The target was Group 1 truncated hemoglobin.

Target sequence: MMTRWLRYSLLCVLTLSACATTQPRQTLYEELGGQPGIEALVETMLSRIADDPRIVEHFARVNIVMLNERLVQKFCHVADGPCPDTAKSMAQAHQHMAIREDDFNALVEDLNWAMDQRNIPRRTQNRLLARLAAMHGEIVNH

Starting nanobody (VHH), numbered sequentially along its chain like the target: QVQLQESGGGLVQPGGSLRLSCAASGTIKIHALMGWYRQAPGKERELVASILKKIGTYYAESVEGRFTISRDNVKNTLYLQMNSLKPEDTAMYYCRDYKSKSWGQGTQVTVSS

A model of the two together, with the target as the first chain:
């Protein structure tokens, strides 16, 4: 005869499994920590860029206040966050920087560094990079 | 939040120079992205210059070549060197710490003969 605690143990196992398997999948926006997480990521990335001699001169005379705001909006939109599409604004920012392919790789390395400093899981980092890579391919292939 | 205090404003003749300072109080350091704004009477506040760390400077077209933004992280202070001042530079000048979204209380610059 199974005891009452054995029945409760079976129910607890089933409920734990159901809660684990039925939990809503987070958006990339939520995985990045929402608006505050994205703001911190962009700040960390821009601070890293300022110390990166390979690319810092491309940001000379760039309105970094505006770039910060536009990067936050773009990352939010790309991550399925509650932000409007600002693709024209991002393209306008890139037109003023004259970025070459080798410089783009340095930007990606600085972003990766920033995501590591923010303790963003590798799976989440790869999701963001994949979406940003699709956008880069569209810009280059004009 | 970061408390910011501007100083160094005043009355100066056209062609003169002023150096504005923005000091943070308390234990909180000014953040990497800082800016100077100005507001003339009856106009909206406008960005004059910004700096990311000690490099990555930006200037509004109207002040390019005349103004220089800089920072001293030891003194926890942001600066704006203003040369070749013109009457149209007359405004209240504010510093901003972008991350904390803090403003200073402003310092008046008046350029007149």
């Amino acid at each position: 005869m199974m005891t009452r605690w054995l029945r409760y143990s079976l129910l607890c196992v089933l409920t734990l499994s159901a809660c684990a398997t039925t939990q809503p999948r987070q958006t990339l926006y939520e995985e990045l920590g929402g608006q505050p997480g994205i703001e911190a990521l962009v700040e960390t990335m821009l601070s890293r860029i300022a110390d990166d001699p390979r690319i810092v001169e491309h940001f000379a005379r760039v309105n970094i206040v505006m770039l910060n705001e536009r990067l936050v909006q773009k990352f939010c939109h790309v991550a399925d966050g509650p932000c409007p599409d600002t693709a024209k604004s991002m393209a306008q920012a890139h037109q003023h920087m004259a970025i070459r392919e080798d410089d783009f790789n340095a930007l990606v390395e600085d972003l990766n560094w920033a995501m590591d400093q923010r303790n963003i899981p590798r799976r989440t980092q790869n999701r963001l990079l994949a979406r940003l890579a699709a956008m880069h391919g569209e810009i280059v292939n004009h | 939040q970061v408390q910011l205090q501007e100083s160094g404003g005043g009355l100066v003749q056209p062609g003169g120079s002023l150096r504005l300072s923005c000091a943070a109080s308390g234990t909180i350091k000014i953040h990497a992205l800082m800016g100077w704004y100005r507001q003339a009477p009856g106009k909206e506040r406008e960005l004059v210059a910004s700096i990311l760390k000690k490099i990555g400077t930006y200037y509004a077209e109207s002040v390019e070549g005349r103004f220089t933004i800089s920072r001293d992280n030891v003194k926890n202070t942001l600066y704006l060197q203003m040369n070749s001042l013109k009457p149209e530079d007359t405004a209240m000048y504010y510093c901003r710490d972008y991350k904390s979204k803090s403003w200073g209380q402003g310092t008046q610059v008046t350029v007149s003969s």

All structures and binding outcomes described here were computational predictions, and none was measured.

## Trial 1: K53L

Here K53L was examined. In the starting design, which served as the first working design, CDR2 residue Lys53 lay against the target's Ser47, Ala50 and Asp51 and formed a salt bridge with Asp51. Predicted binding was diminished by the change. The variant could not be placed reliably on the target. Leucine has no charge to offer an aspartate, so losing the salt bridge was the likely cost.

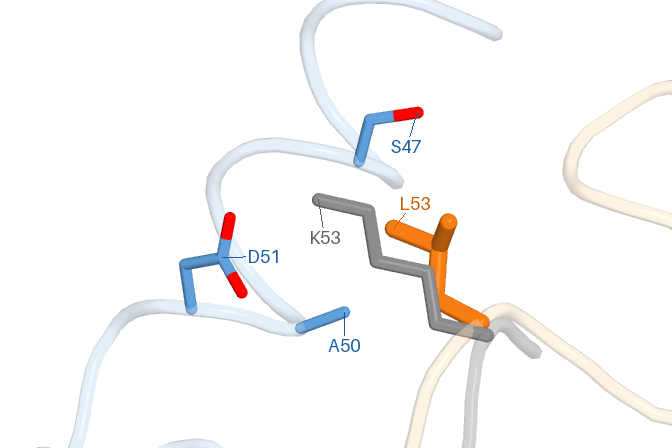
K53L beside the target's Ser47, Ala50 and Asp51, with the old side chain gray, the new one orange and target residues blue. Only one of the repeated predictions is pictured each time, with dashes for its possible hydrogen bonds; the description keeps to bonds found in a majority of the models.

## Trial 2: Y58I

The binder's Tyr58, also in CDR2, rested on Val62 and Asn63 in a target loop. With Y58I applied, modelled binding was reduced, and no dependable pose emerged. Isoleucine branches right next to the backbone, which may have made it an awkward fit against this loop.

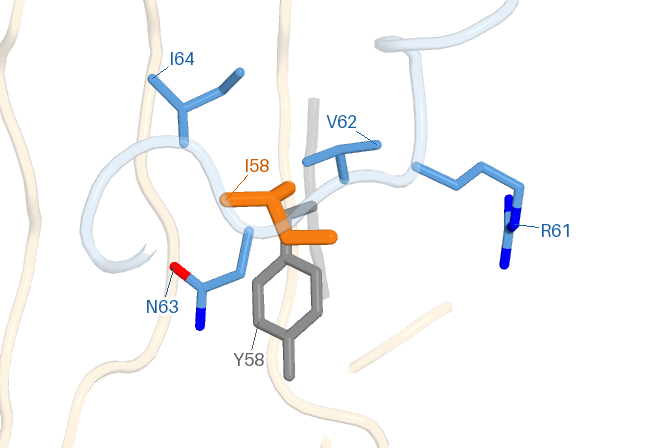
Y58I with target residues Arg61 to Ile64.

## Trial 3: Y58H

Y58H put a smaller, more polar ring where the binder's tyrosine met the target's Val62 and Asn63. It probably left the binder holding the target about as tightly, by prediction, and Tyr58 was retained. Histidine kept both contacts, suggesting that the full tyrosine ring was unnecessary. Elsewhere, the binder's Lys99 came near the target's similarly charged Arg118.

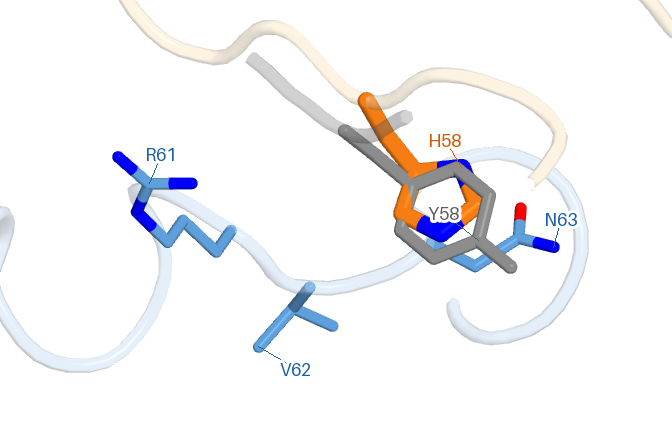
Y58H with the target's Arg61, Val62 and Asn63.

## Trial 4: L33N

Leu33 in CDR1 sat against the target's helical residues Ile64, Val65 and Asn68. The predicted affinity conferred by L33N trailed that of the working design. No trustworthy complex was obtained. Asparagine is close to leucine in size, but its amide needs hydrogen-bond partners, which the hydrocarbon side chains of Ile64 and Val65 presumably could not supply.

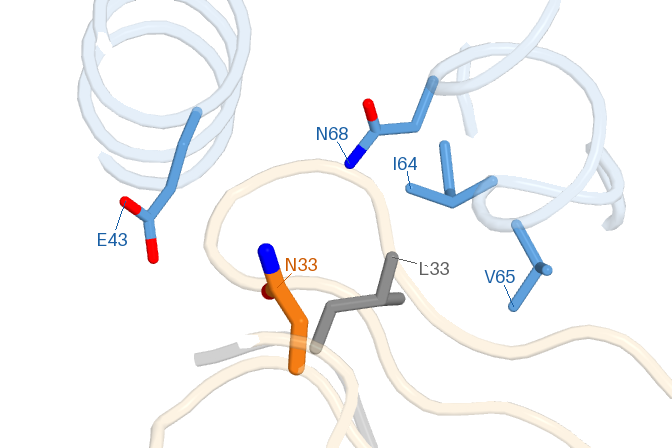
L33N laid onto the earlier pose, with the target's Glu43, Ile64, Val65 and Asn68.

## Trial 5: S50R

The binder's Ser50, in CDR2, only grazed the target's Ile64 and Val65. In the model, the S50R variant seemed to bind less strongly than the working design. Its position on the target was uncertain. A long, charged arginine may have found too little room beside these hydrophobic residues.

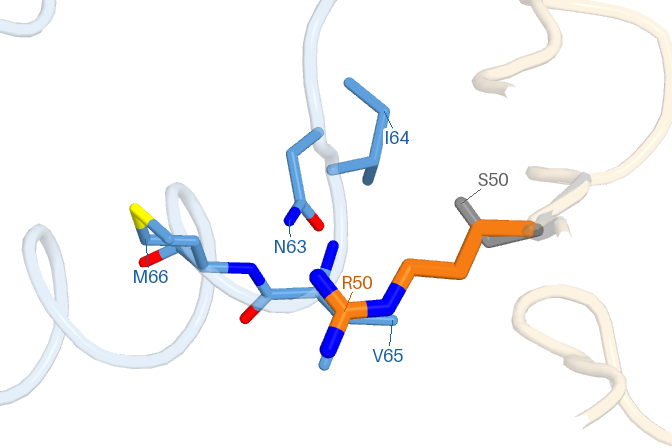
S50R laid onto the earlier pose, with target residues Asn63 to Met66.

## Trial 6: I55G

I55G removed the side chain of CDR2 residue Ile55, which leaned on the target's Ala50 and Val56. The computed consequence was weakened binding, with no convincing pose. Glycine gave up hydrophobic contact and may also have loosened the binder's loop, and the trial could not separate these effects.

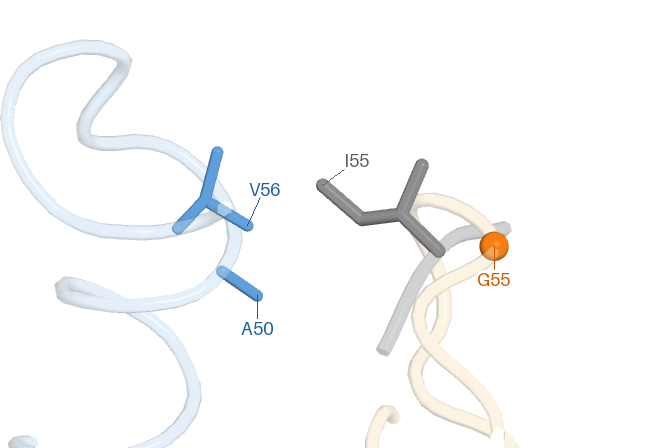
I55G with the target's Ala50 and Val56.

## Trial 7: S50L

Here S50L was examined, placing a hydrophobic side chain where the binder's serine brushed the target's Ile64 and Val65. Binding was predicted to be diminished by it, and the variant lacked a well-defined pose. Since charged arginine and nonpolar leucine both fared poorly, size was the likelier problem. A light contact did not necessarily mean spare room.

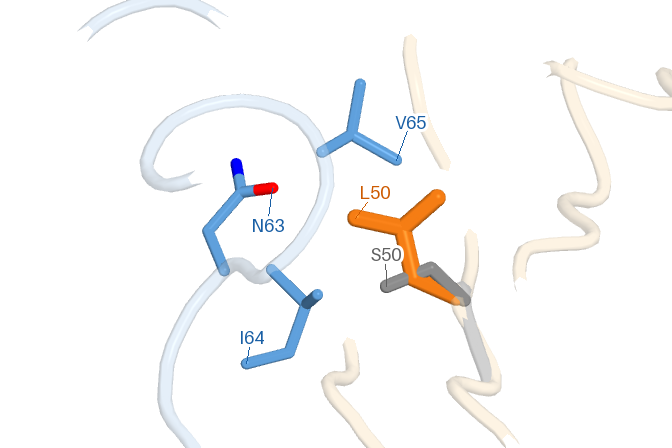
S50L laid onto the earlier pose, with the target's Asn63, Ile64 and Val65.

## Trial 8: K99R

Lys99 in CDR3 lay along the target's Glu43 and formed a salt bridge with it. With K99R applied, predicted binding was enhanced, and this variant became the working design.

Arginine kept the bridge and also reached the target's Ala40, although it sat near the positive Arg118. The binder's Ala32 gained a backbone hydrogen bond to Glu43, while Ile55 lost touch with the target's Val56. Broader coverage of the helix bearing Ala40 and Glu43 plausibly explained the gain.

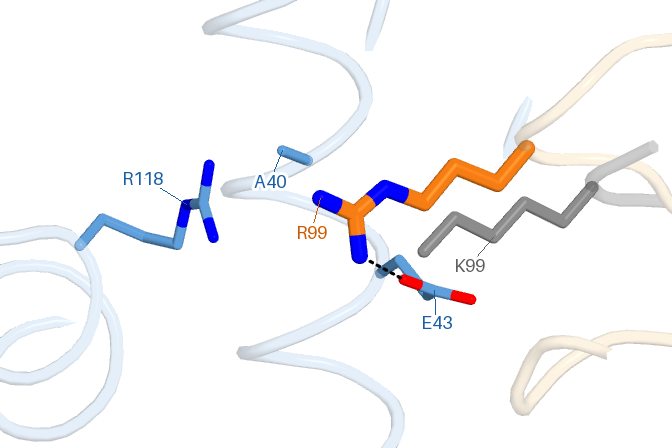
K99R with the target's Ala40, Glu43 and Arg118.

## Trial 9: G56L

The binder's Gly56, in CDR2, made only faint contact with the target's Ile64. According to the prediction, G56L left the binder holding the target far more tightly, and the change was carried forward alongside Arg99.

The leucine nestled among the target's Ala50, Val56, Phe59 and Ile64. It apparently filled a hydrophobic hollow that glycine had left empty, shielding nonpolar surface from water. The binder's Lys53 no longer pressed against Asp51 but kept its salt bridge.

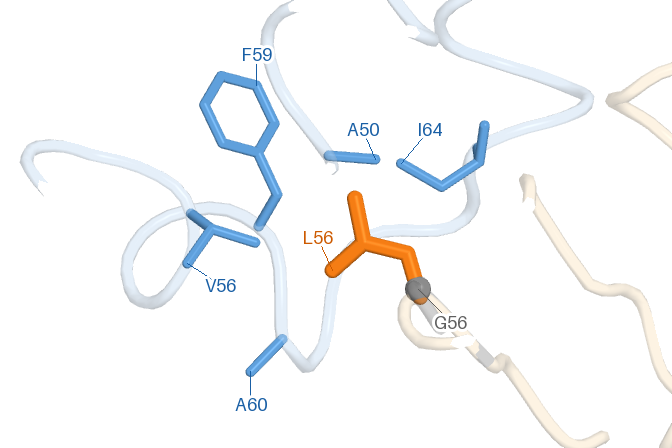
G56L with the target's Ala50, Val56, Phe59, Ala60 and Ile64.

## Trial 10: L52F

Leu52 in CDR2 touched the target's Leu46, Ala50 and Ile64. The computed affinity conferred by L52F fell below that of the working design.

Phenylalanine kept those partners and added Ser47, and the binder's Ile55 picked up Ala50. However, Lys53 lost Ala50, and the binder's Leu56 lost the target's Val56. The larger ring seemed to gain its contact by disturbing well-placed neighbors.

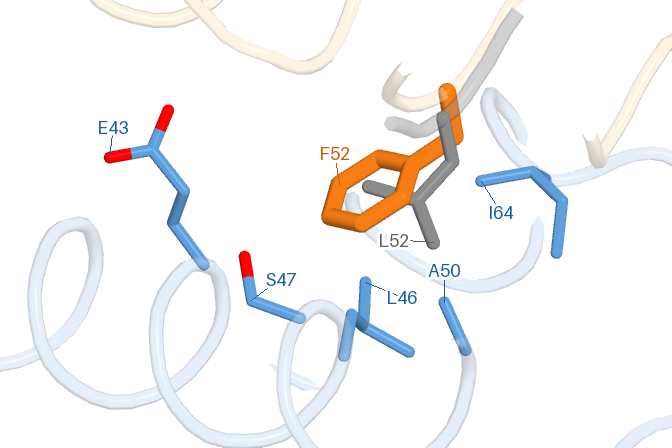
L52F with the target's Glu43, Leu46, Ser47, Ala50 and Ile64.

## Trial 11: R99L

The binder's Arg99 covered the target's Ala40 and Glu43, forming a salt bridge with Glu43 while lying near Arg118. The R99L variant appeared in the model to bind more strongly than the working design, and it took over that role.

Leucine lay against Glu39, Ala40 and Glu43, with neither the salt bridge nor the like-charge encounter. Glutamate has a hydrocarbon stem that a nonpolar side chain can rest on. Wider packing and relief from repulsion probably outweighed the lost charge pair.

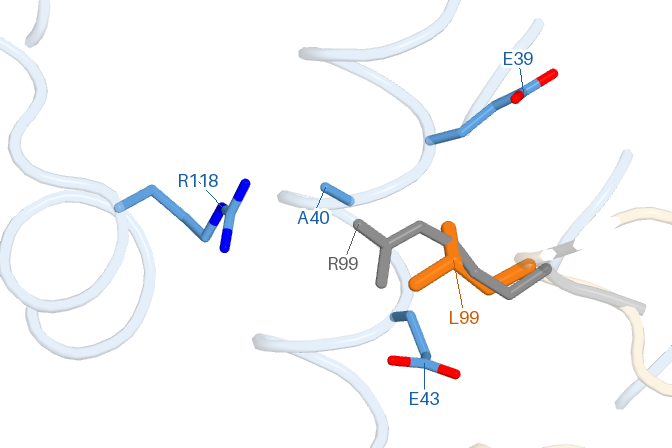
R99L with the target's Glu39, Ala40, Glu43 and Arg118.

## Trial 12: L56A

L56A shortened the binder side chain seated among the target's Ala50, Val56, Phe59 and Ile64. The predicted consequence was greatly weakened binding, so Leu56 stayed.

Alanine made no consistent contact with the target, and the binder's Tyr58 came away from Val62 and Asn63. New contacts from Leu33 to Glu43, Lys53 to Asp51 and Ile55 to Ala50 did not compensate. A methyl group was evidently too short to fill the hollow, supporting the idea that leucine's reach mattered.

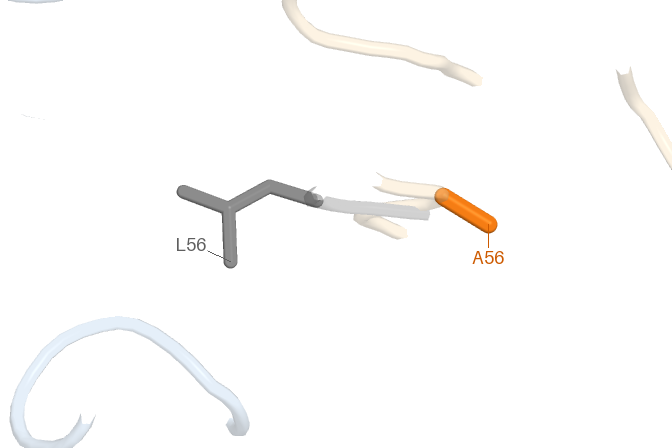
L56A, with the earlier binder laid onto the new pose.

## Trial 13: L33W

Here L33W was examined, enlarging the CDR1 residue that met the target's Ile64, Val65 and Asn68. Modelled binding was sharply diminished by it.

Tryptophan retained these contacts and reached Glu43, but the binder's Ala32 lost both its packing and its backbone hydrogen bond there. Leu52 gained the target's Ser47 while losing Ile64. The bulky ring probably displaced its neighbors. Together with L33N, this suggested a need for both hydrophobicity and moderate size.

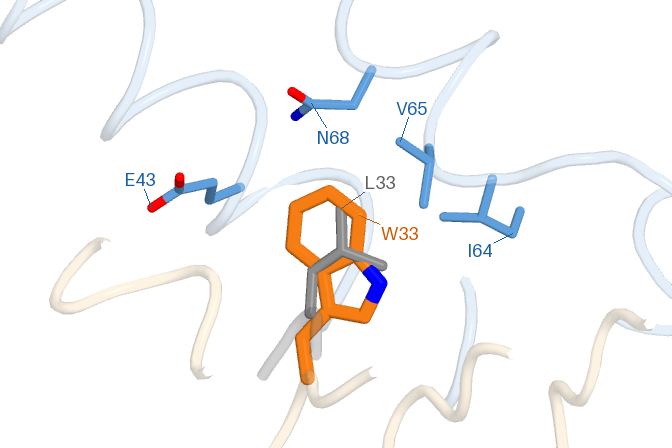
L33W with the target's Glu43, Ile64, Val65 and Asn68.

## Trial 14: L52I

L52I altered the branching, but not the size, of the binder residue touching the target's Leu46, Ala50 and Ile64. With it applied, binding was expected to be reduced.

Isoleucine exchanged Ala50 for Ser47. The binder's Leu33 gained a backbone hydrogen bond to Glu43 and Tyr58 reached Arg61, but Leu33 lost Val65 and Leu56 lost the target's Val56. Both replacements at position 52 thus disturbed Leu56, suggesting that leucine's particular shape let these neighbors fit together.

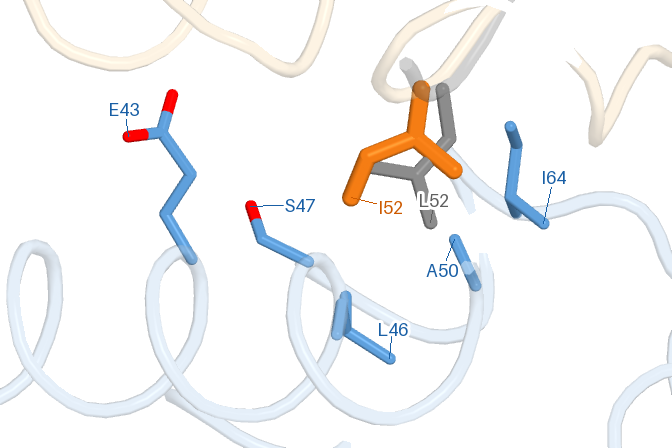
L52I with the target's Glu43, Leu46, Ser47, Ala50 and Ile64.

## Trial 15: K53Y

The binder's Lys53 still lay against the target's Ser47 and Ala50 and paired with Asp51. K53Y probably left the binder holding the target far less tightly, according to the model. Tyrosine found no stable contact. Like leucine earlier, it lacked lysine's charge and flexible reach, both of which seemed suited to Asp51.

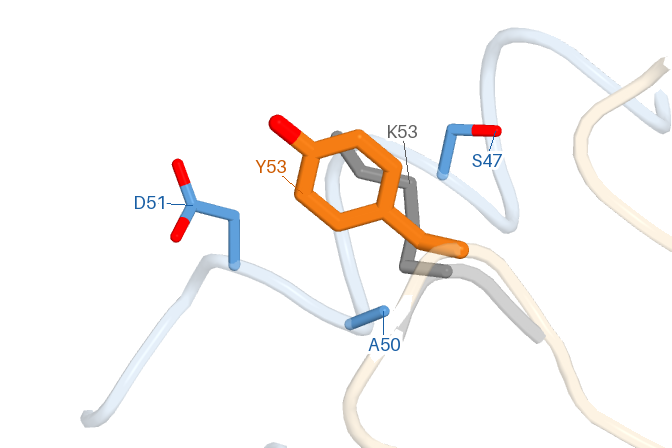
K53Y with the target's Ser47, Ala50 and Asp51.

## Trial 16: Y58K

Y58K replaced the binder's ring on the target's Val62 and Asn63 with a flexible, charged chain. The predicted affinity roughly equalled that of the working design, which kept its tyrosine. Lysine maintained both contacts, presumably through its hydrocarbon stem, so an aromatic ring appeared dispensable.

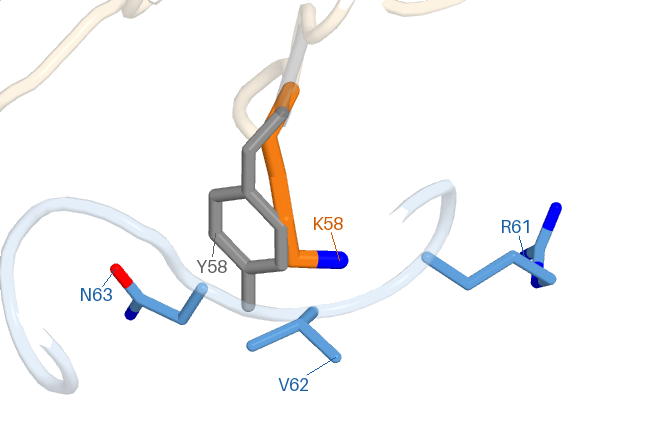
Y58K with the target's Arg61, Val62 and Asn63.

## Trial 17: Y58F

Y58F removed only the hydroxyl from the binder's tyrosine beside the target's Val62 and Asn63. The variant seemed, in the model, to bind about as strongly as the working design and was not adopted. Phenylalanine held the same contacts, so the hydroxyl probably contributed little. Of the residues tried here, only isoleucine branched next to the backbone, and only it lowered predicted binding.

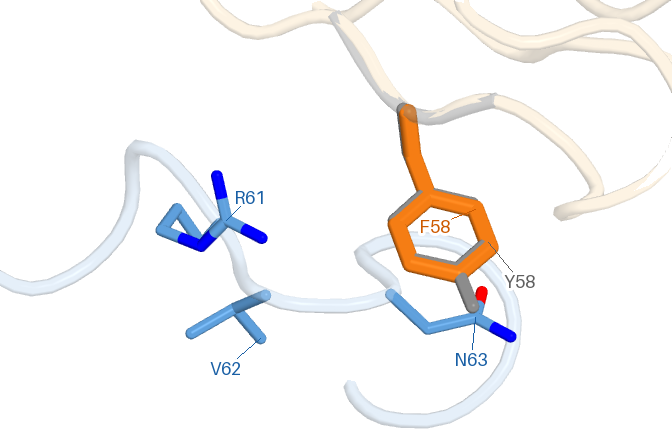
Y58F with the target's Arg61, Val62 and Asn63.

## What the predictions favored

The best design came from trial 11 and differed from the start by G56L+K99L. It had a confidently modelled interface and was predicted to bind far better than the starting nanobody.

Final sequence: QVQLQESGGGLVQPGGSLRLSCAASGTIKIHALMGWYRQAPGKERELVASILKKILTYYAESVEGRFTISRDNVKNTLYLQMNSLKPEDTAMYYCRDYLSKSWGQGTQVTVSS

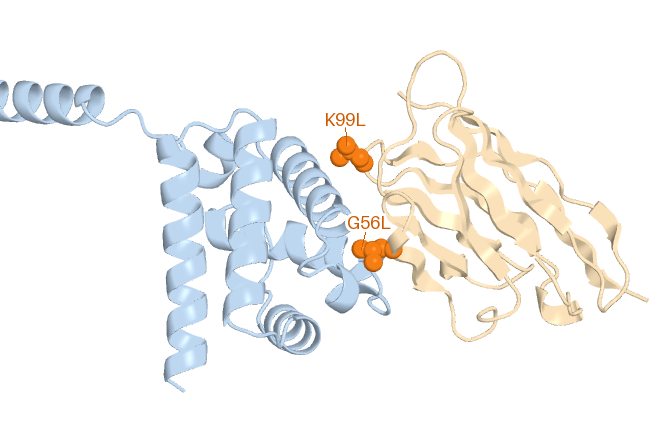
The final complex, with the target pale blue, the binder pale orange and the side chains differing from the start as orange spheres.

Above all, the predictions favored well-fitted hydrophobic side chains around the target's Ile64. Binder position 56 needed leucine's reach into the hollow lined by Ala50, Val56, Phe59 and Ile64. Leucine was also preferred at position 52, against Leu46 and Ala50, and at position 33, against Val65 and Asn68.

Charge was favored selectively. The binder's Lys53 paired usefully with the target's Asp51, whereas position 99 did best with leucine lying across Glu39, Ala40 and Glu43. Position 58 accepted varied side chains that covered Val62 and Asn63. The final model also showed a backbone hydrogen bond from the binder's Ala32 to Glu43, its Leu47 and Tyr98 against Val65, and salt bridges from its Glu64 to Arg61 and its Lys101 to Glu39, although no trial changed those binder residues.

On the binder, the predictions argued against enlarging Ser50, placing bulky rings at 33 or 52, making 33 polar, putting isoleucine at 52 or 58, and removing the charge at 53. They also disfavored shrinking Leu56 and, at least in the starting design, reducing Ile55 to glycine.